The target is a DUF6257 family protein from Streptomyces.

Target sequence: MGAPVPAKPEPQLTASEKTKAAWLIARMAKRAVAGPEVDQSDLERKLDRLLDAARKREAEAQSLR

Starting nanobody, numbered sequentially rather than by an antibody scheme: QVQLVESGGGLVQAGGSLRLSCVVSGSIGSFYIMGWYRQAPGKQRELVAAITSAGSTDYVDSVKGRFTISKDNAKKTVYLQMNSLKPEDTADYFCNLRRLSGSRENVWGQGTQVTVSS

Structure prediction before any mutation:
């Protein structure tokens, strides 16, 4: 059992979003193996944008119910 | 809080095998990268192998074909199978979790020593 420490909710992703997230994270892992000084900020921003868009979609769907 | 506990290190002869385990206590999250790092005396800590939440794996060239990273989601455990060990693999091995969703965290284990004798 882990302590719940959410900074932001984990949204449900569409199949397309899951594929993009997996691709971004795989790219981040590859850069990490390439070396500790390899910048990751562009990939991190893309992942953040993808997750935020999913959160917005869920919030809008919830408010229409 | 998230904690990582490594085990499986020890002394082994060159050509031998070891399997390291890293157990995660607490929430691992939906999106993450876990990895094994190693640090030999006088050297910088280096990432050896990484596995993502989706199961994608990556390795440094020096261990490709010899080391395999894998995970067991039910046990929240990541493994490093080390085959064909060489004296240059001697190091302290650390498990790392980079949680990428929810609260962003970068968590380290205590390390487990691997010593390969010739």
């Amino acid at each position: 059992m882990g302590a719940p420490v959410p900074a932001k909710p984990e949204p449900q992703l569409t199949a397309s979003e899951k594929t993009k997230a997996a691709w971004l994270i795989a790219r981040m892992a590859k850069r990490a193996v390439a070396g500790p000084e390899v910048d990751q900020s562009d990939l991190e921003r893309k992942l953040d944008r993808l997750l935020d868009a999913a959160r917005k979609r869920e919030a809008e769907a919830q408010s229409l119910r | 809080q998230v904690q990582l506990v490594e085990s499986g290190g020890g002394l082994v002869q060159a050509g031998g095998s070891l399997r390291l385990s890293c157990v995660v206590s607490g929430s691992i999250g939906s999106f993450y990268i876990m990895g094994w790092y190693r640090q030999a005396p006088g050297k910088q800590r280096e990432l050896v192998a990484a596995i993502t939440s989706a199961g994608s794996t990556d390795y440094v060239d020096s261990v490709k074909g010899r080391f395999t990273i894998s995970k067991d989601n039910a046990k929240k455990t990541v493994y490093l199978q080390m085959n064909s060990l060489k004296p240059e693999d001697t190091a302290d091995y650390f498990c790392n979790l980079r949680r990428l969703s929810g609260s962003r965290e970068n968590v380290w284990g205590q390390g487990t020593q691997v010593t390969v004798s010739s």

All structures and changes in binding described here are computer predictions, not measurements.

What happens when D58K reverses a charge in the binder's CDR2?

Result: Predicted affinity increases, and this candidate becomes the current lead. D58 forms a salt bridge with target K30 and rests against target V33, while K58 keeps only the contact with V33. Giving up an attraction between opposite charges would normally be a cost, so these contacts do not explain the gain.

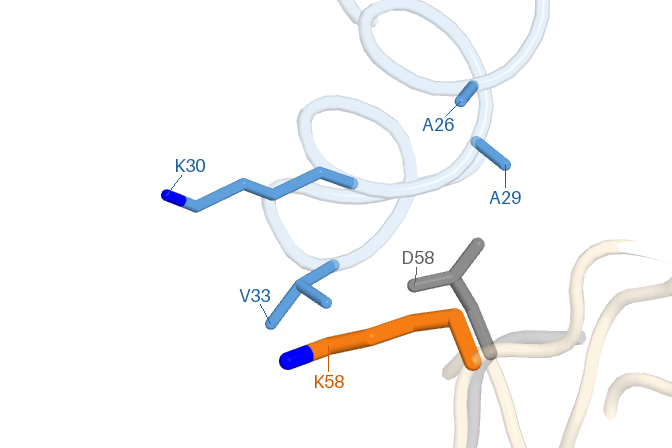
D58K is shown near target A29, K30 and V33, with the old side chain gray, the new one orange and target residues blue. Dashes in these pictures mark polar contacts in a single prediction; the text follows the consensus of the predictions, so the two can differ.

How does the current lead respond to G102K in CDR3?

Result: Predicted affinity is about the same, so the lead stays. G102 only grazes the target around K8 and E10. The lysine lies against E10 and forms a backbone-to-backbone hydrogen bond with K8, but these added loop contacts bring no evident benefit.

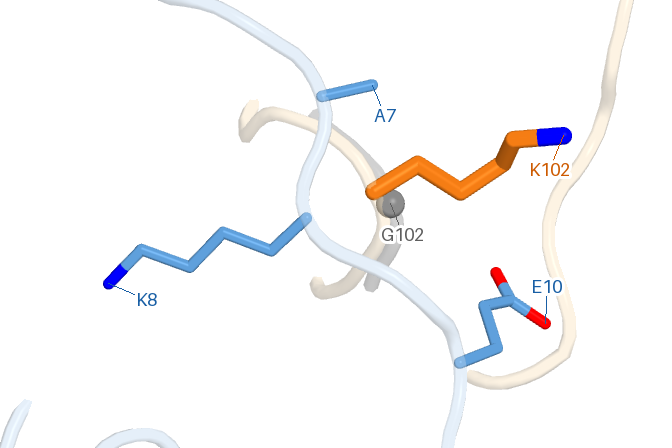
G102K is shown beside target A7, K8 and E10.

What follows from pairing A54L in CDR2 with R98A in CDR3?

Result: The modelled interaction gets much weaker, and neither replacement is kept. L54 reaches target A21 and A22, where alanine hardly made contact. A98, however, loses the arginine's salt bridge to target E44 and has no stable partner. That loss is a plausible cause, although the leucine could contribute.

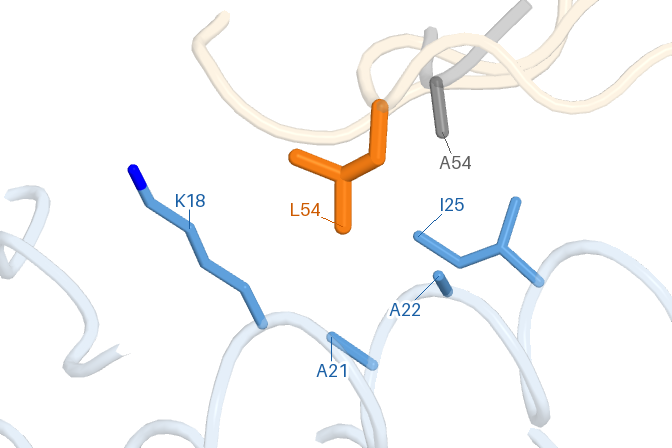
A54L is shown with target K18, A21, A22 and I25.

What does T52Y, in CDR2, do on its own?

Result: This candidate is expected to be a much weaker binder and is set aside. T52 sits against I25 on a target helix. With tyrosine there, the complex cannot be modelled reliably, which suggests that the site lacks room for a large aromatic ring.

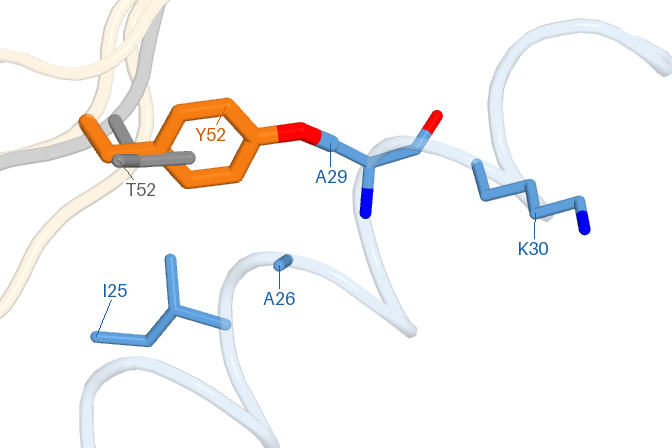
T52Y is shown near target I25, A26, A29 and K30.

How do G29K in CDR1 and L100I in CDR3 fare together?

Result: Predicted affinity decreases sharply, leaving the lead unchanged. Binder position 29 just brushes target E10 either way, and I100 meets the same target residues as L100: I25, M28 and L47. The contacts do not account for the drop. Isoleucine branches closer to the backbone and lysine is less conformationally free than glycine, so either might disturb a loop.

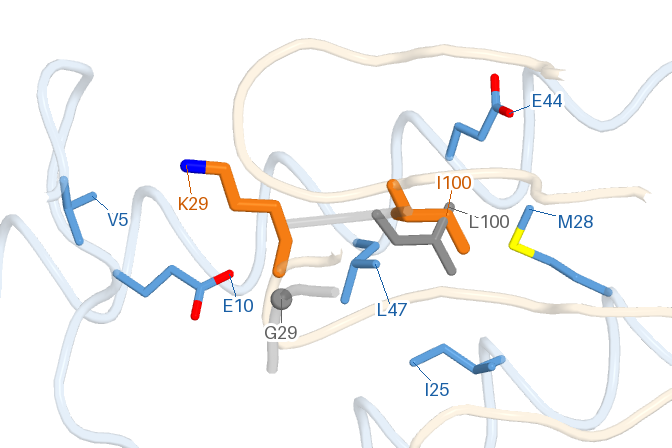
L100I and G29K are shown with target E10, I25, M28 and L47.

What if the binder takes S30D in CDR1 along with L100H?

Result: The modelled interaction becomes far weaker, and the pair is dropped. D30 retains a backbone hydrogen bond to target E10, but swaps serine's side-chain hydrogen bond for a negative charge beside that glutamate. H100 hydrogen-bonds to target D48 while losing leucine's contacts with target I25 and M28. Charge repulsion and lost hydrophobic contact could both matter.

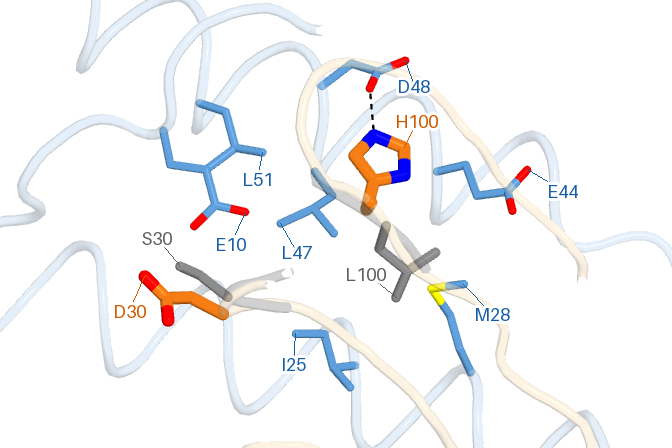
L100H and S30D are shown with target E10, I25, M28 and D48.

What is the effect of S30A in CDR1 combined with A54Q in CDR2?

Result: Predicted affinity holds roughly steady, and the lead is retained. Without a hydroxyl, A30 keeps only the backbone hydrogen bond to target E10, while Q54 makes fuller contact with target A22. Either both changes matter little or they offset each other.

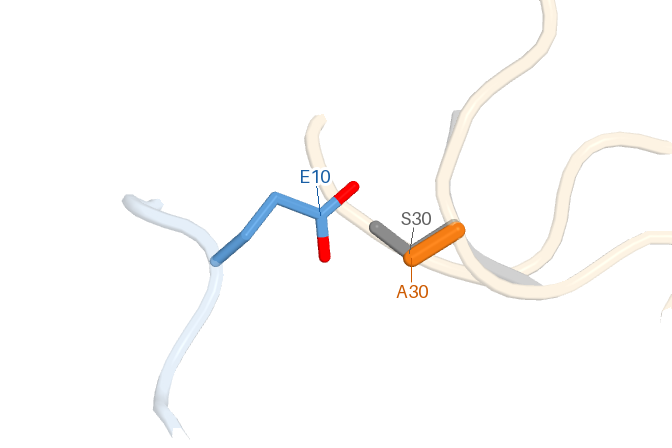
S30A is shown next to target E10.

What comes of replacing two CDR3 arginines, through R98N and R104H?

Result: A much weaker binder is predicted, so both arginines stay. In the current lead, R98 forms a salt bridge with target E44 and R104 forms one with target D48. The candidate has no dependable modelled placement. Asparagine is neutral and histidine mostly so, which suggests that this acidic stretch of helix needs positive partners.

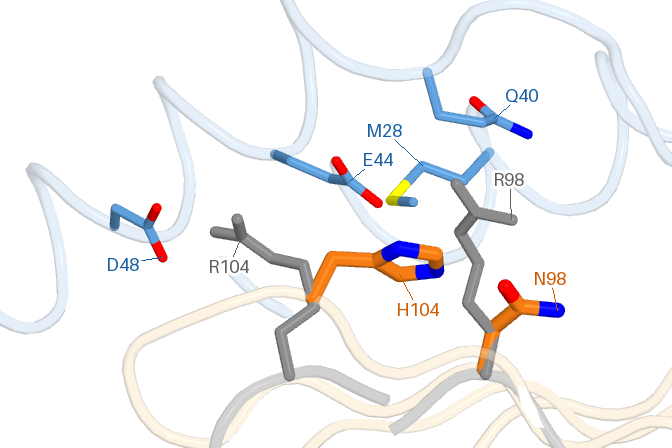
R104H and R98N, laid onto the earlier design's pose, are shown with target Q40, E44 and D48.

Where does F31L in CDR1, together with R104K, take the design?

Result: Predicted affinity increases, and both replacements enter the current lead alongside D58K. L31 keeps phenylalanine's hydrophobic contacts with target A21, I25 and L51 but gives up target L13. K104 preserves the salt bridge to target D48, though it no longer leans on E44. Both retain the chemical character of their positions, and the contacts do not reveal which helps.

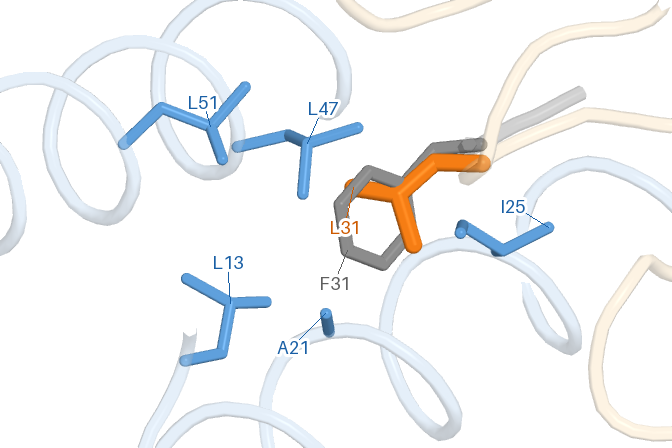
F31L is shown among target L13, A21, I25 and L51.

How do the neighboring CDR1 replacements Y32F and I33H play out?

Result: The modelled interaction is essentially unchanged, so they are not carried forward. Binder position 32 scarcely reaches target I25 with either ring. H33 keeps isoleucine's contacts with target I25 and M28 and loses A29, so some polarity appears tolerable there.

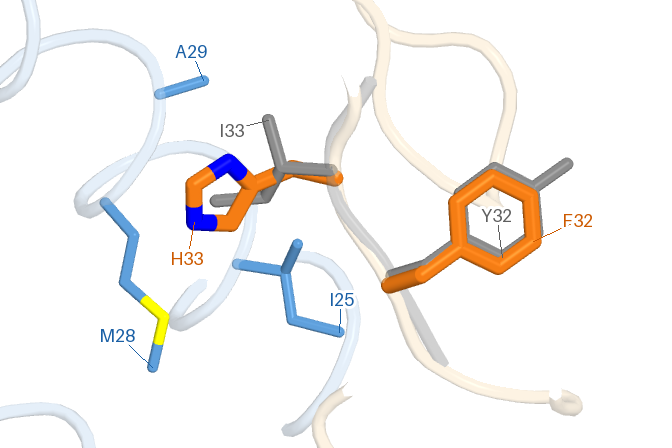
I33H and Y32F are shown with target I25, M28 and A29.

What happens in CDR1 when S30A accompanies the reversal L31F?

Result: Predicted affinity stays about level, and the lead stands. A30 touches target E10 without serine's hydrogen bond, while F31 regains target L13 and loses A21. Binder position 31 seems to accept either hydrophobic residue. This hints that R104K contributed to the earlier gain, though S30A keeps the comparison from isolating it.

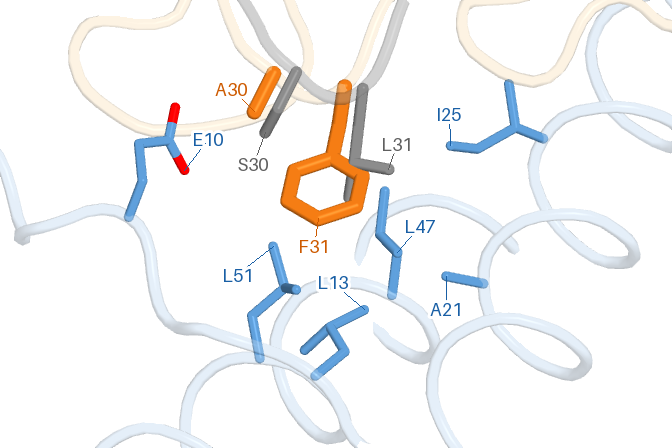
L31F and S30A are shown with target E10, L13, A21, I25 and L51.

What does L31D do at the same CDR1 position?

Result: Predicted affinity decreases steeply, and leucine stays. L31 nestles against target A21, I25 and L51, whereas D31 makes only glancing contact with the last two. A short, charged side chain probably covers this nonpolar patch poorly and is costly to draw out of water.

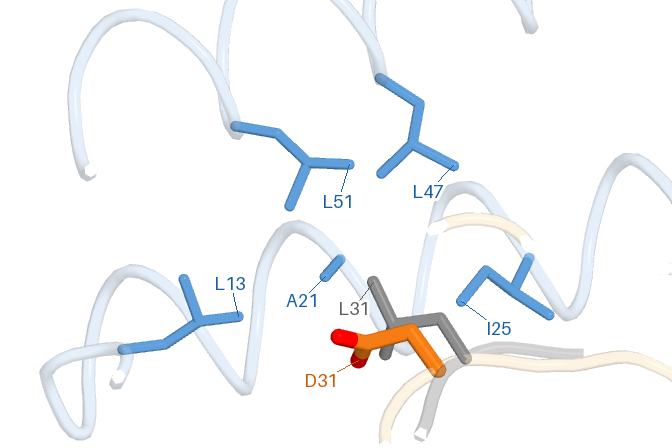
L31D is shown among target A21, I25, L47 and L51.

How does CDR3 respond to R98H with S101R?

Result: This candidate is expected to be a weaker binder and is not kept. R101 trades serine's hydrogen bond to target E10 for a salt bridge, touches target L51 and hydrogen-bonds to the backbone of target P11. Meanwhile, H98 offers target E44 only a hydrogen bond in place of a salt bridge. Every candidate lacking R98 has fared worse, which points to its importance, although each carries a second replacement.

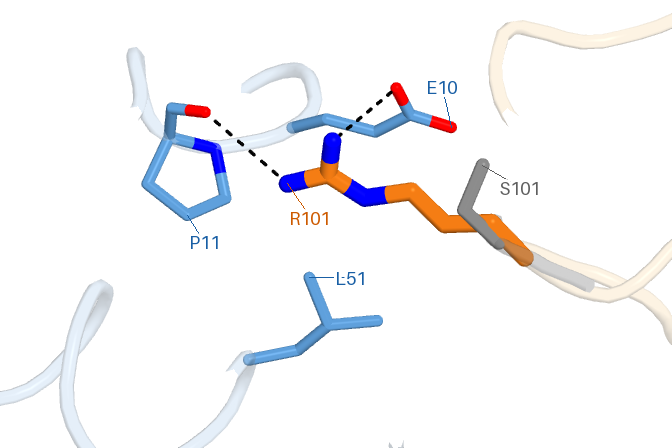
S101R is shown with target E10, P11 and L51.

What do I33L in CDR1 and S53N in CDR2 do as a pair?

Result: The modelled interaction gets stronger, and both join the current lead. L33 stays against target M28 and A29 but lets go of I25, while binder position 53 remains at the fringe of target I25. Binder K58 also gains contact with target A29. A subtle improvement in fit along the helix is possible, but neither replacement can be credited alone.

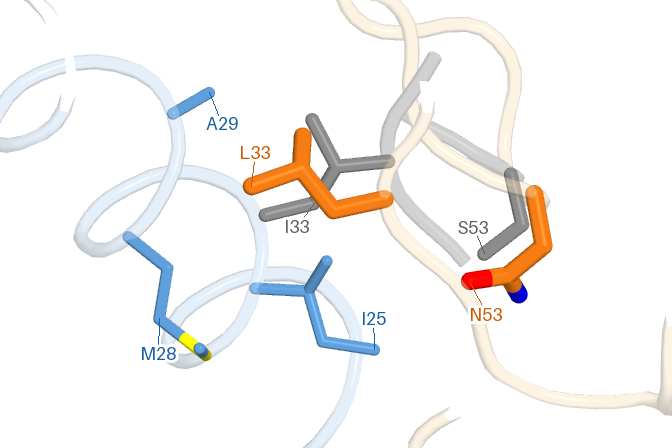
I33L and S53N are shown with target I25, M28 and A29.

What is the outcome of L33R in CDR1 plus S101G in CDR3?

Result: Predicted affinity decreases greatly, and the lead is unchanged. Before the replacements, L33 lies against target M28 and A29, and S101 hydrogen-bonds to target E10. Afterwards, the position of the binder is uncertain. Arginine may be too long and charged for that nonpolar site, while glycine removes a hydroxyl and may loosen the loop.

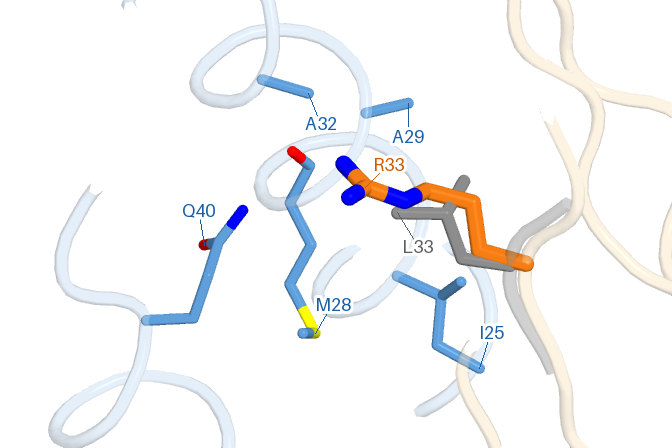
L33R, laid onto the earlier design's pose, is shown near target I25, M28, A29 and A32.

How does A50K in CDR2 affect the complex?

Result: The modelled interaction gets weaker, so alanine remains. A50 is only just within reach of target A29, and K50 extends to target A32. Elsewhere, binder Y37, V60 and L100 lose contact with target P36, V33 and E44, respectively. The longer side chain may nudge the two surfaces out of alignment.

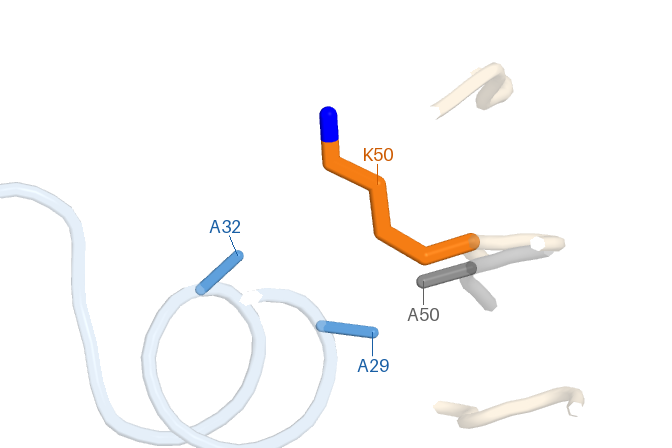
A50K is shown beside target A29 and A32.

What about T52L, also in CDR2?

Result: A weaker binder is expected, and threonine is kept. L52 adds target A26 to the existing contact with I25, but binder K58 loses target V33. With the tyrosine result, this suggests that position 52 suits a compact side chain, though threonine's hydroxyl or branching could also matter.

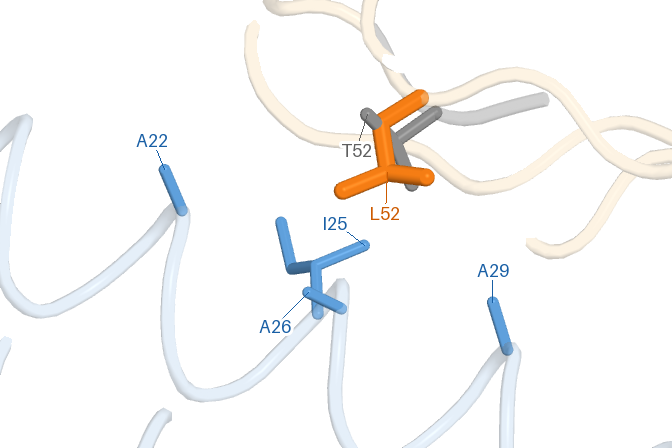
T52L is shown with target A22, I25, A26 and A29.

What happens when K58S shortens this CDR2 side chain?

Result: Predicted affinity decreases, so lysine stays. K58 stretches across target A29, K30 and V33. S58 touches only A29 and hydrogen-bonds to its backbone, and binder V60 loses target V33 too. Since lysine outperforms both aspartate and serine, its long carbon chain may be what suits this surface, although a role for its charge is not excluded.

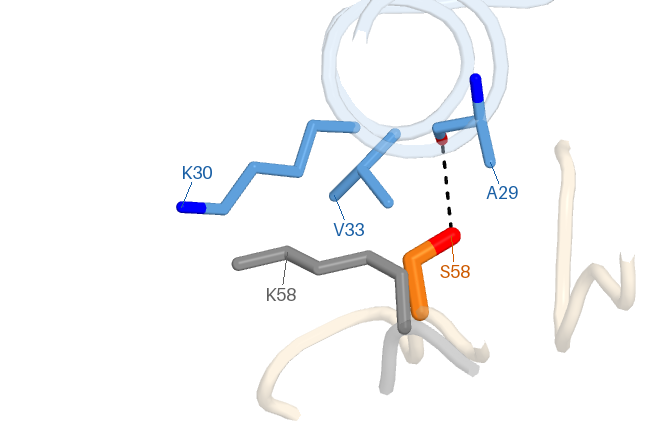
K58S is shown near target A29, K30 and V33.

The best design overall carries F31L, I33L, S53N, D58K and R104K. It is predicted to be a much stronger binder than the starting nanobody, with a confidently modelled interface.

Final sequence: QVQLVESGGGLVQAGGSLRLSCVVSGSIGSLYLMGWYRQAPGKQRELVAAITNAGSTKYVDSVKGRFTISKDNAKKTVYLQMNSLKPEDTADYFCNLRRLSGSKENVWGQGTQVTVSS

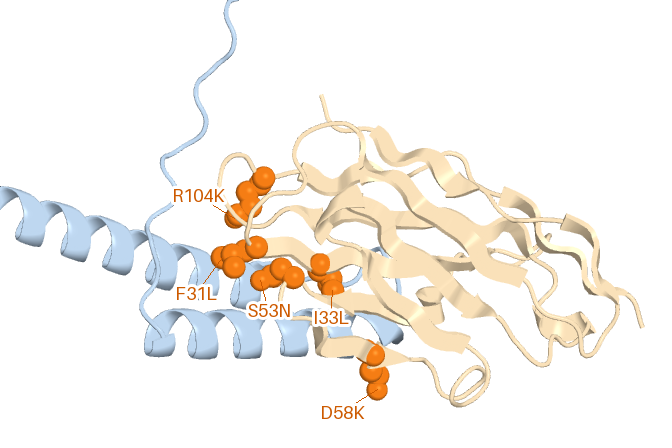
The whole final complex is shown with the target pale blue, the binder pale orange and side chains that differ from the start as orange spheres.

Against this target, the predictions favor nonpolar coverage of the helices, supported by positive charges facing their acidic residues. Binder position 31 needs a hydrophobic side chain, leucine or phenylalanine, against target I25 and L51. Leucine at 33 covers target M28 and A29, and leucine at 100 meets target I25, M28 and L47. The binder's own framework extends this surface, with L47 and V60 at target V33, and Y37 and W108 at target P36.

In CDR3, the favored residues are arginine at 98 for target E44 and a positive residue at 104, lysine in the best design, for target D48. In CDR2, the predictions prefer small residues at 50 and 52 and a long lysine at 58. Binder S30, S101 and the backbone of G102 hydrogen-bond to target E10, although the hydroxyl of S30 appears dispensable.

The clearest things to avoid are aspartate at binder position 31, lysine at 50, larger side chains at 52 and the short aspartate or serine at 58. Paired replacements also argue, less directly, against removing the positive charges at 98 and 104, replacing L100, or placing aspartate at 30 or arginine at 33. Extra contacts alone are a poor guide, since several candidates gain them with no rise in predicted affinity.